The target, a toxin from Bifidobacterium or possibly one domain of it: MIECEESAYKHWLTQPQIDYVFQHPVAVFEVQSRRPGDRVMAVLGYPDEFRERPVELLVSQRSRKVFHAMDCREEWLYKFND

The starting design, a 65-residue minibinder: MAAAERLMEEFDIIKRRFPGATVEIFQKSEDTVIMRVKKGDKEIIRKILREEDVGKIRIELEELQ

Computed backbone of the complex, before any changes:
Amino acid sequence: MIECEESAYKHWLTQPQIDYVFQHPVAVFEVQSRRPGDRVMAVLGYPDEFRERPVELLVSQRSRKVFHAMDCREEWLYKFND
Amino acid sequence: MAAAERLMEEFDIIKRRFPGATVEIFQKSEDTVIMRVKKGDKEIIRKILREEDVGKIRIELEELQ
């Protein structure tokens, strides 16, 4: 079970779905952090084996927790085919 | 450890040695990982079949400096 901040649940992904993304990631890369002094990693993937719903997770490197989980933004969708 | 956590560890290793580089890691299949590293106008794309292959990427990046 991947640790999450409360904000990670605001966009209707469940803990099992977040865990699935972590077990079956598609892409991992750094994104610009709005949090001073923290590095933020994006983890892209699908929340289940049906692979119909691209989602993005943001992970704080300072806390090592997911703080954002929602449908993948348009500008990153191409990474699912790369 | 979950697969994403392992990829983030590999990201950290490369980024620590080459902080000006842009690093992206793609899980193409259960046992195939692609690492894309860009520094300036140079780019390295390498397939990682095993954990030991990451060490080879680090050596190659050092040679590009």

The site has two parts. The binder's first helix lies across a hydrophobic patch formed by target Phe22, Pro25, Val28, Met41 and Val59, with binder Asp12 and Lys15 making salt bridges to target Arg39 and Glu30. Beside it, the binder's first strand pairs with a target strand through backbone hydrogen bonds to Val26 and Val28, and reaches target Lys79.

Nothing here has been measured, and all structures and effects on binding are computed. Each variant carries replacements in the binder and is compared with the incumbent, the best design so far.

If the binder undergoes Ala4 to Val, its complex with the target is predicted to form far less readily. Ala4, near the start of the first helix, sits against target Phe22 and Pro25 and makes a backbone hydrogen bond to Phe22. With valine, the binder cannot be placed reliably at all. Backbones this close probably leave room for a methyl group but not a branched side chain. The starting design stays.

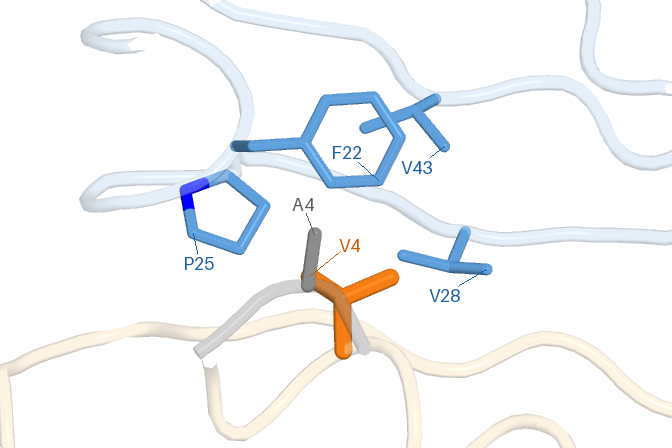
Ala4 to Val beside target Phe22, Pro25, Val28 and Val43, with the old side chain gray, the new one orange and target residues blue. Each close-up shows one of several predicted models, with close polar atoms joined by dashes; the text follows the consensus of the predictions, so the two can differ.

The Gln27 to Arg replacement sharply reduces predicted affinity. This strand position keeps its backbone bond to target Val26 and its contact with Pro25, and arginine also leans on Val26. Elsewhere, binder Asp12 loses its salt bridge to target Arg39. The added positive charge may be unwelcome, but the local contacts do not explain so large a loss. Gln27 is retained.

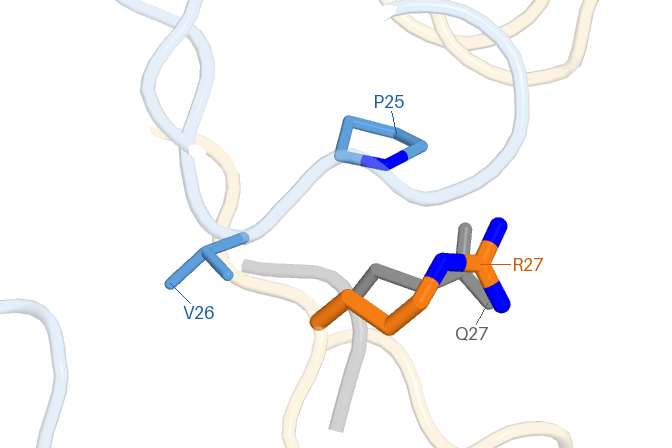
Gln27 to Arg, with target Pro25 and Val26.

When Ala3 to Phe and Leu7 to Ile are applied together, binding is expected to weaken greatly. Both lie in the first helix. Phenylalanine keeps alanine's contacts with target Phe22 and Pro25, whereas isoleucine holds target Val28 but lets go of Pro25. On the strand, binder Phe26 loses target Lys79 while Gln27 settles against target Val26. Isoleucine branches next to the backbone, which suits a helix less well, but either replacement could be responsible. Neither is kept.

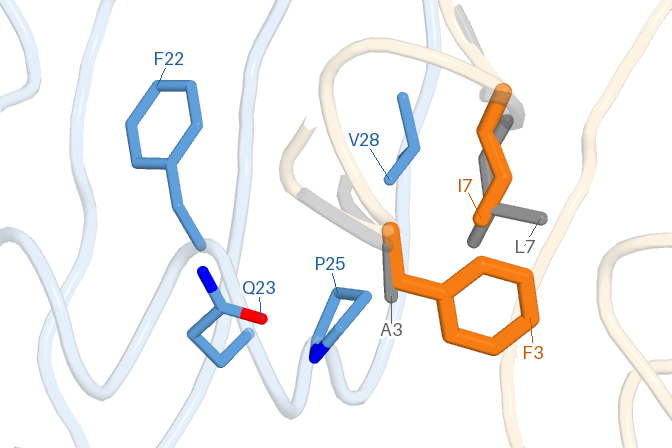
Ala3 to Phe and Leu7 to Ile, with target Phe22, Gln23, Pro25 and Val28.

For Phe11 to His together with Lys42 to Leu, the direction of predicted binding is steeply upward. In the first helix, Phe11 touches target Glu30 and Met41, while the smaller, more polar histidine touches only Met41. Binder position 42 has no lasting contact with the target in either form, and Gln27 gains packing against target Val26. Histidine might suit the charged rim of the patch, or leucine might help the binder's own fold; this variant cannot separate the two. It becomes the incumbent.

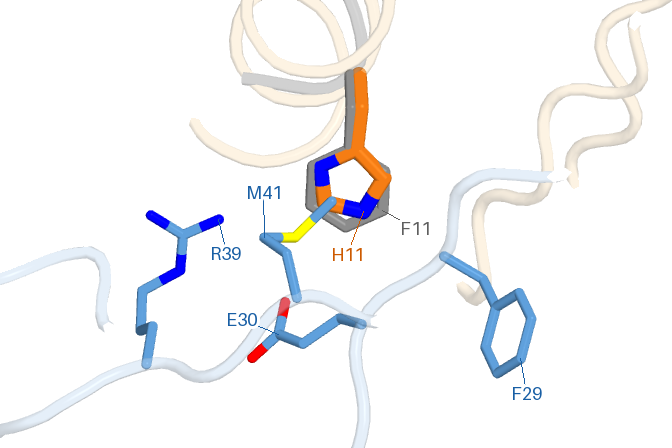
Phe11 to His, with target Phe29, Glu30, Arg39 and Met41.

If the new incumbent undergoes Leu7 to Val, the modelled complex forms much less readily. Leucine spans target Pro25 and Val28, but valine reaches only Val28. New contacts from binder Glu5 to target Ile2 and from His11 to target Glu30, the latter including a hydrogen bond, do not compensate. Valine's shorter reach and poorer fit to a helix are plausible causes, and they cast suspicion on the earlier isoleucine too. Leu7 stays.

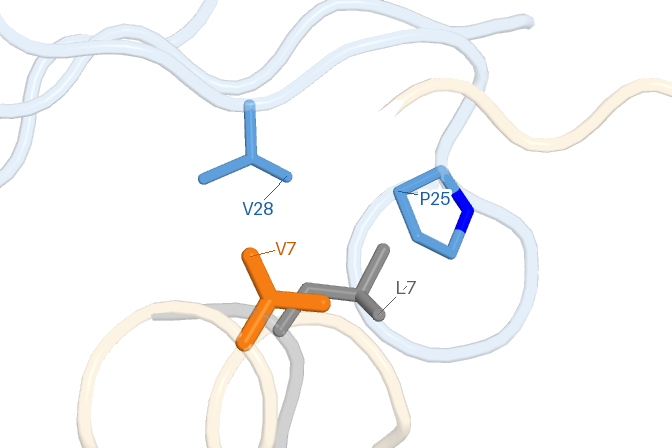
Leu7 to Val, with target Pro25 and Val28.

The Ile25 to Phe replacement reduces computed affinity. Either residue makes the strand's backbone bond to target Val28, and the ring adds no packing on the target. Binder Leu7 loses target Pro25, while Glu5 and His11 pick up target Ile2 and Glu30. The extra bulk may nudge the helix, though these small shifts give no firm explanation. The incumbent stands.

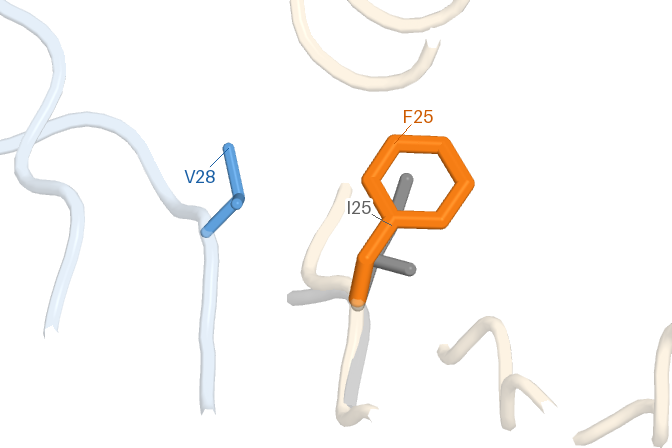
Ile25 to Phe, with target Val28.

When Met8 to Val and Ala21 to Phe are applied, the predicted hold on the target weakens greatly. Met8 extends from the helix to target Phe22, Met41 and Val59, whereas valine only grazes target Val28, Met41, Val43 and Gln61. Binder position 21, in a loop, makes no consistent contact before or after. An underfilled hydrophobic patch is the likeliest cause, although an effect of the new phenylalanine on the fold cannot be excluded. Both are dropped.

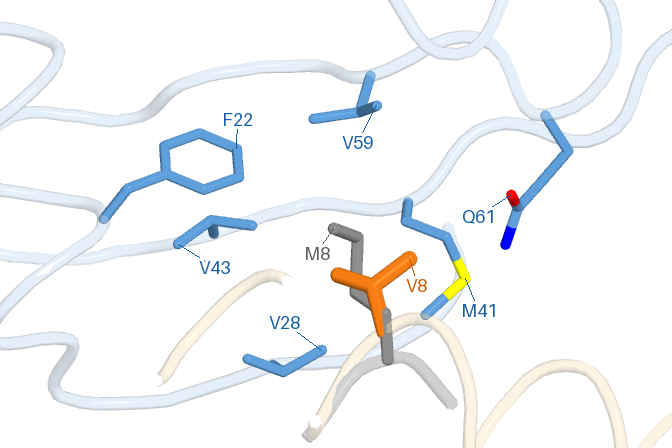
Met8 to Val, with target Phe22, Val28, Met41, Val43, Val59 and Gln61.

For Lys28 to His, predicted binding moves steeply downward. Neither side chain at this binder strand position engages the target steadily. Binder His11 gains contact with target Glu30, and Gln27 loses its packing against target Val26, but this hardly accounts for the result. A residue can evidently matter without having a clear partner, and Lys28 is kept.

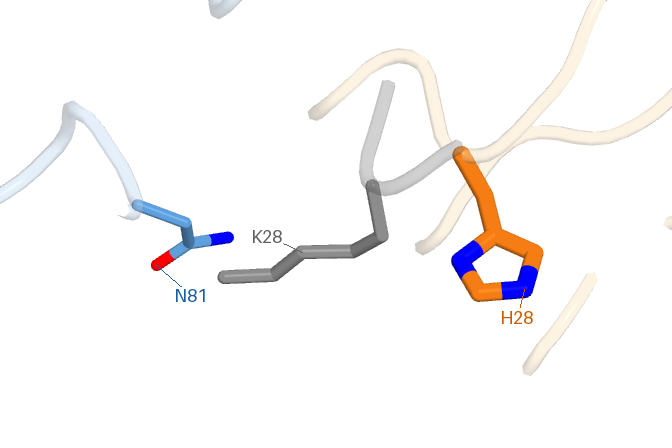
Lys28 to His, with target Asn81.

If the binder undergoes Asp53 to Asn, its complex is predicted to form more readily. The replacement removes a negative charge, with little change of shape, from a loop position out of contact with the target. Binder Asp12 gains a hydrogen bond to target Gln61, while Gln27 stops packing against target Val26. The benefit is presumably indirect, through overall charge or loop conformation. Asn53 joins His11 and Leu42 in the incumbent.

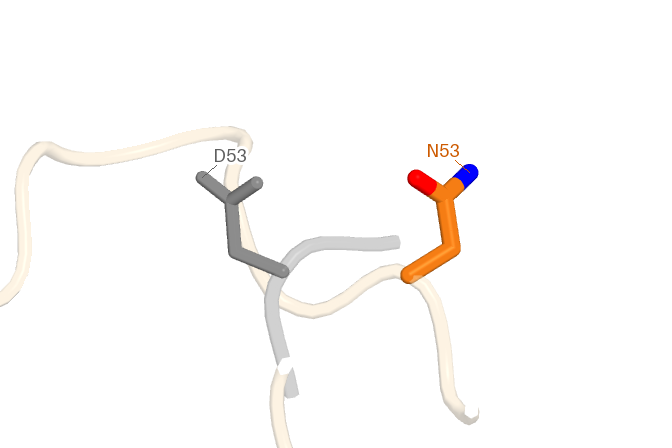
Asp53 to Asn, with the old binder laid onto the new pose and no target residue near enough to draw.

The His11 to Phe replacement is about neutral for predicted affinity. Restoring the original ring recovers contact with target Glu30 alongside Met41, while binder Met8 loses target Val59 and Asp12 loses its salt bridge to target Arg39. Histidine is thus dispensable in this background. That hints that Leu42 contributed to the earlier paired gain, though the arrival of Asn53 clouds the comparison. His11 stays.

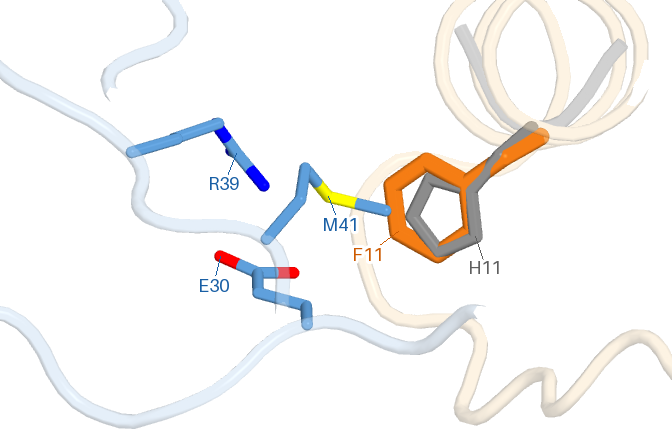
His11 to Phe, with target Glu30, Arg39 and Met41.

When Ala4 to Glu and Gln27 to Lys are applied, binding is expected to weaken severely. In the incumbent these positions make backbone bonds to target Phe22 and Val26, but the variant yields no trustworthy arrangement of the complex. Glutamate would put bulk and charge into a snug nonpolar spot, and lysine repeats the positive charge of the earlier arginine. Either could do harm, and neither is carried forward.

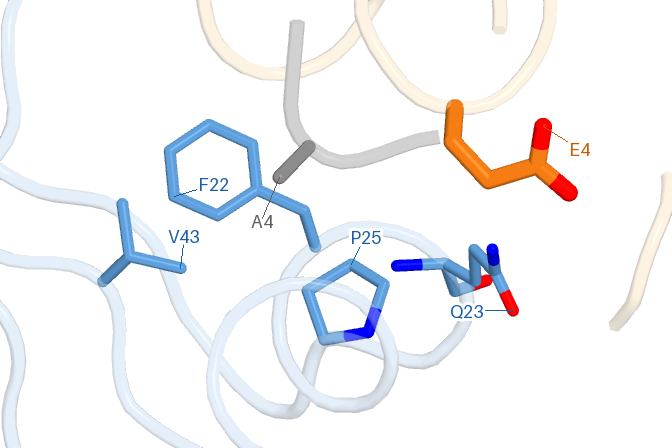
Ala4 to Glu, with the variant laid onto the earlier design's pose beside target Phe22, Gln23, Pro25 and Val43.

For His11 to Leu, computed binding moves in neither direction. Leucine keeps target Met41 and adds contacts with target Phe29 and Glu30, so touching more residues does not by itself improve a design. Histidine, phenylalanine and leucine all reach Met41, which may be most of what this position needs to do. The incumbent is unchanged.

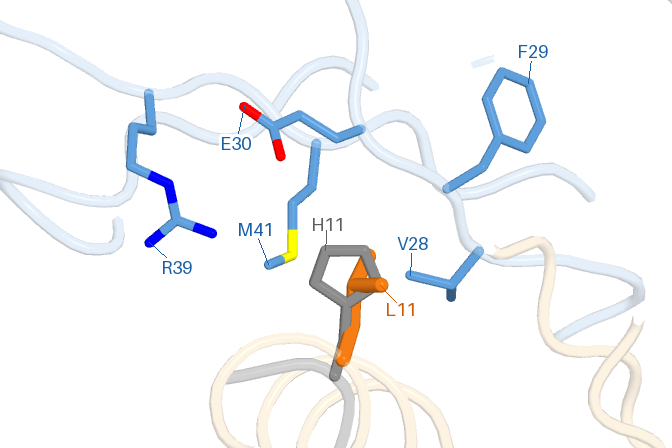
His11 to Leu, with target Val28, Phe29, Glu30, Arg39 and Met41.

If the binder undergoes Glu5 to Asp, the complex is predicted to form about as readily. In the incumbent, this helix residue rests against target Ile2 and Phe22. The shorter aspartate keeps only Phe22, and a salt bridge appears between binder Arg36 and target Asp82. These changes either offset each other or matter little, and Glu5 remains.

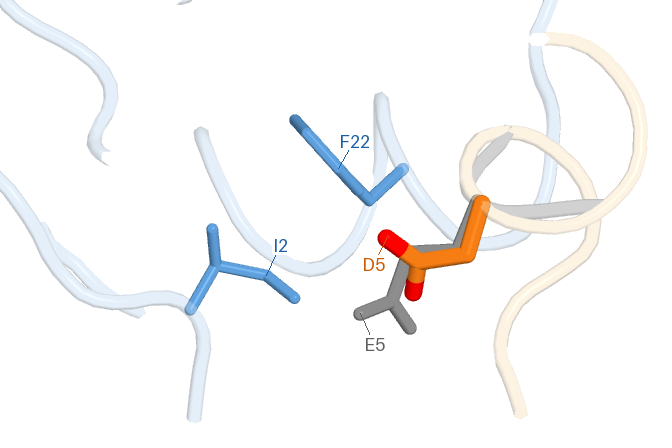
Glu5 to Asp, with target Ile2 and Phe22.

The Glu5 to Lys replacement leaves modelled affinity much as it is. Lysine also keeps target Phe22 and loses Ile2. Since reversing the charge makes so little difference, the position probably offers only peripheral packing, which the carbon portion of several side chains can supply. The variant is not adopted.

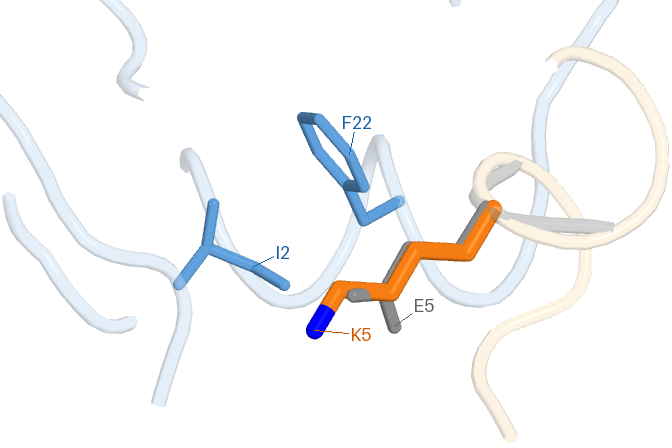
Glu5 to Lys, with target Ile2 and Phe22.

When Met8 to Leu and Gln27 to Met are applied, binding is expected to persist essentially unchanged. Leucine keeps target Phe22 and Met41, exchanging Val59 for Val28 and Val43. Methionine on the strand keeps the backbone bond to target Val26 and adds contact with Pro25, while binder Asp12 loses its bond to target Gln61. Unlike valine, leucine appears long enough to fill the patch, though it is not tested alone. The incumbent holds.

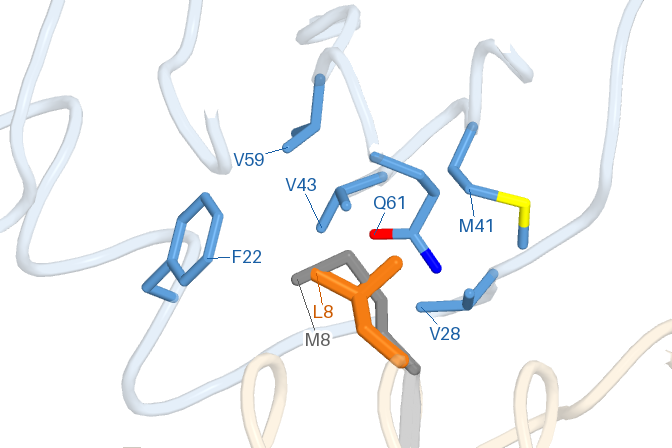
Met8 to Leu, with target Phe22, Val28, Met41, Val43, Val59 and Gln61.

For Ile25 to Phe, now in a binder carrying Asn53, predicted binding stays level. This time the ring lies against target Val28 in addition to the backbone bond. Binder Leu7 again loses target Pro25, while Ala2, Ala4 and His11 gain target Gln23, Val43 and Glu30, respectively. The added packing may cancel the earlier penalty, a reminder that a replacement's effect depends on its background. Ile25 stays.

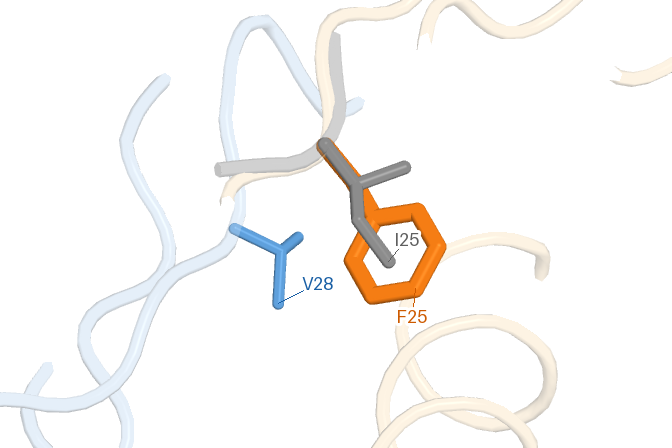
Ile25 to Phe, shown beside target Val28.

If the binder undergoes Ile25 to Val and Phe26 to Glu, its complex is predicted to form far less readily. Valine preserves the backbone bond to target Val28. Phe26 lies against target Ala27 and Lys79, but glutamate merely brushes target Val26, Ala27 and Asn81 and forms no salt bridge to Lys79. Losing the ring's packing with nothing in return may be costly, or the smaller valine may support the strand less well. Both are discarded.

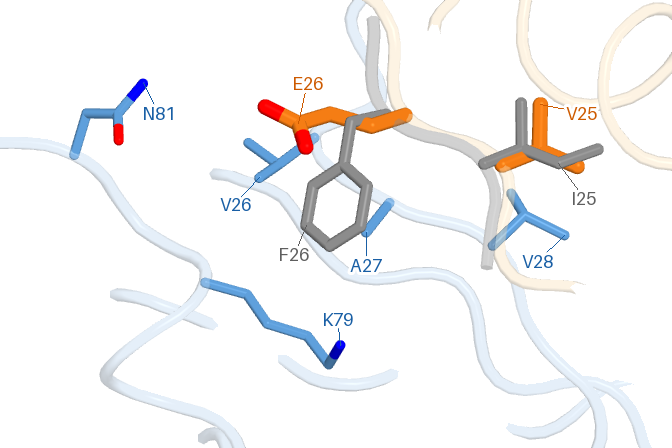
Ile25 to Val and Phe26 to Glu, with target Val26, Ala27, Val28, Lys79 and Asn81.

The Gln27 to Tyr replacement is roughly neutral with respect to predicted affinity. Tyrosine keeps the backbone bond to target Val26 and touches target Pro25, which binder Leu7 gives up. Room for so large a residue suggests that arginine's trouble here has more to do with charge than size. The incumbent keeps Gln27.

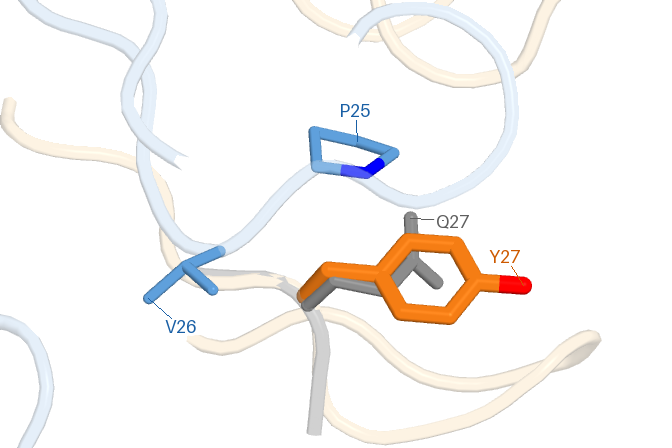
Gln27 to Tyr, with target Pro25 and Val26.

When Phe26 to Asp is applied, computed binding holds about steady. The ring's packing against target Ala27 and Lys79 gives way to a salt bridge with Lys79, although binder Arg36 also comes close to that like-charged lysine. An ion pair can apparently stand in for aromatic packing here, an exchange that the glutamate variant does not achieve. Phe26 is retained.

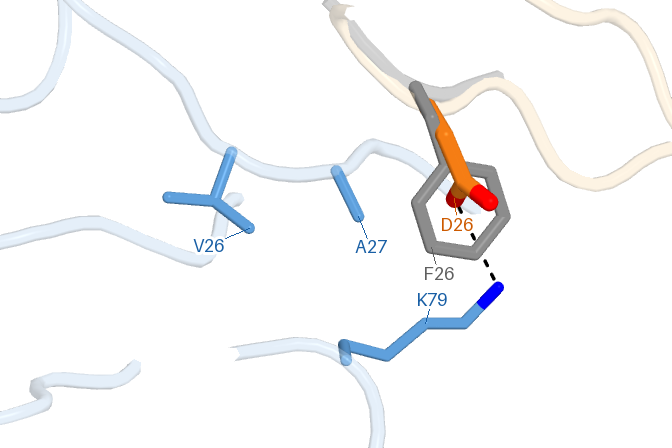
Phe26 to Asp, with target Val26, Ala27 and Lys79.

The best design overall carries Phe11 to His, Lys42 to Leu and Asp53 to Asn. Its interface is confidently modelled, and it is predicted to bind far better than the starting design.

Its sequence: MAAAERLMEEHDIIKRRFPGATVEIFQKSEDTVIMRVKKGDLEIIRKILREENVGKIRIELEELQ

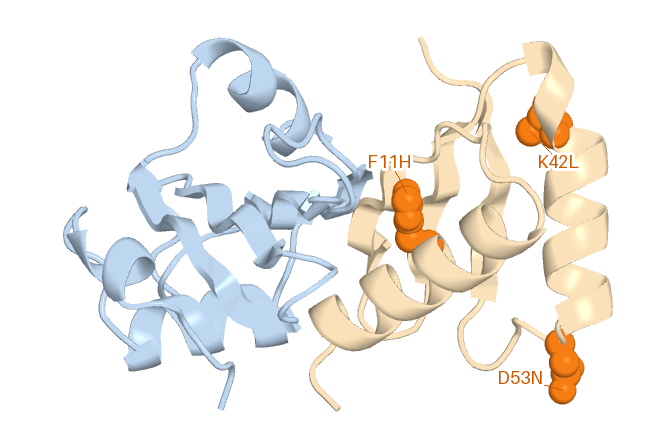
The whole final complex, with the target pale blue, the binder pale orange and the side chains that differ from the start as orange spheres.

For this target, the predictions favor a helix fitted closely to the hydrophobic patch. That means a small alanine at binder position 4 against target Phe22 and Pro25, leucine at 7 over target Val28, and methionine or leucine at 8 reaching target Phe22 and Met41. Every variant with valine at one of these positions fares much worse. Binder position 11 accepts histidine, phenylalanine or leucine against target Met41, and position 5 accepts either charge. At the rim, the best design keeps salt bridges from binder Asp12, Lys15 and Glu24 to target Arg39, Glu30 and Lys79, though none is tested by direct replacement.

Along the strand, the predictions favor backbone pairing from binder positions 25 and 27 to target Val28 and Val26, with isoleucine the safest choice at 25 and an uncharged side chain at 27, avoiding arginine and probably lysine. Binder position 26 does best when it engages target Lys79, through either a phenylalanine ring or an aspartate salt bridge. The predictions also favor keeping Lys28, Asn53 and probably Leu42 in the binder, for reasons that direct contacts with the target do not reveal.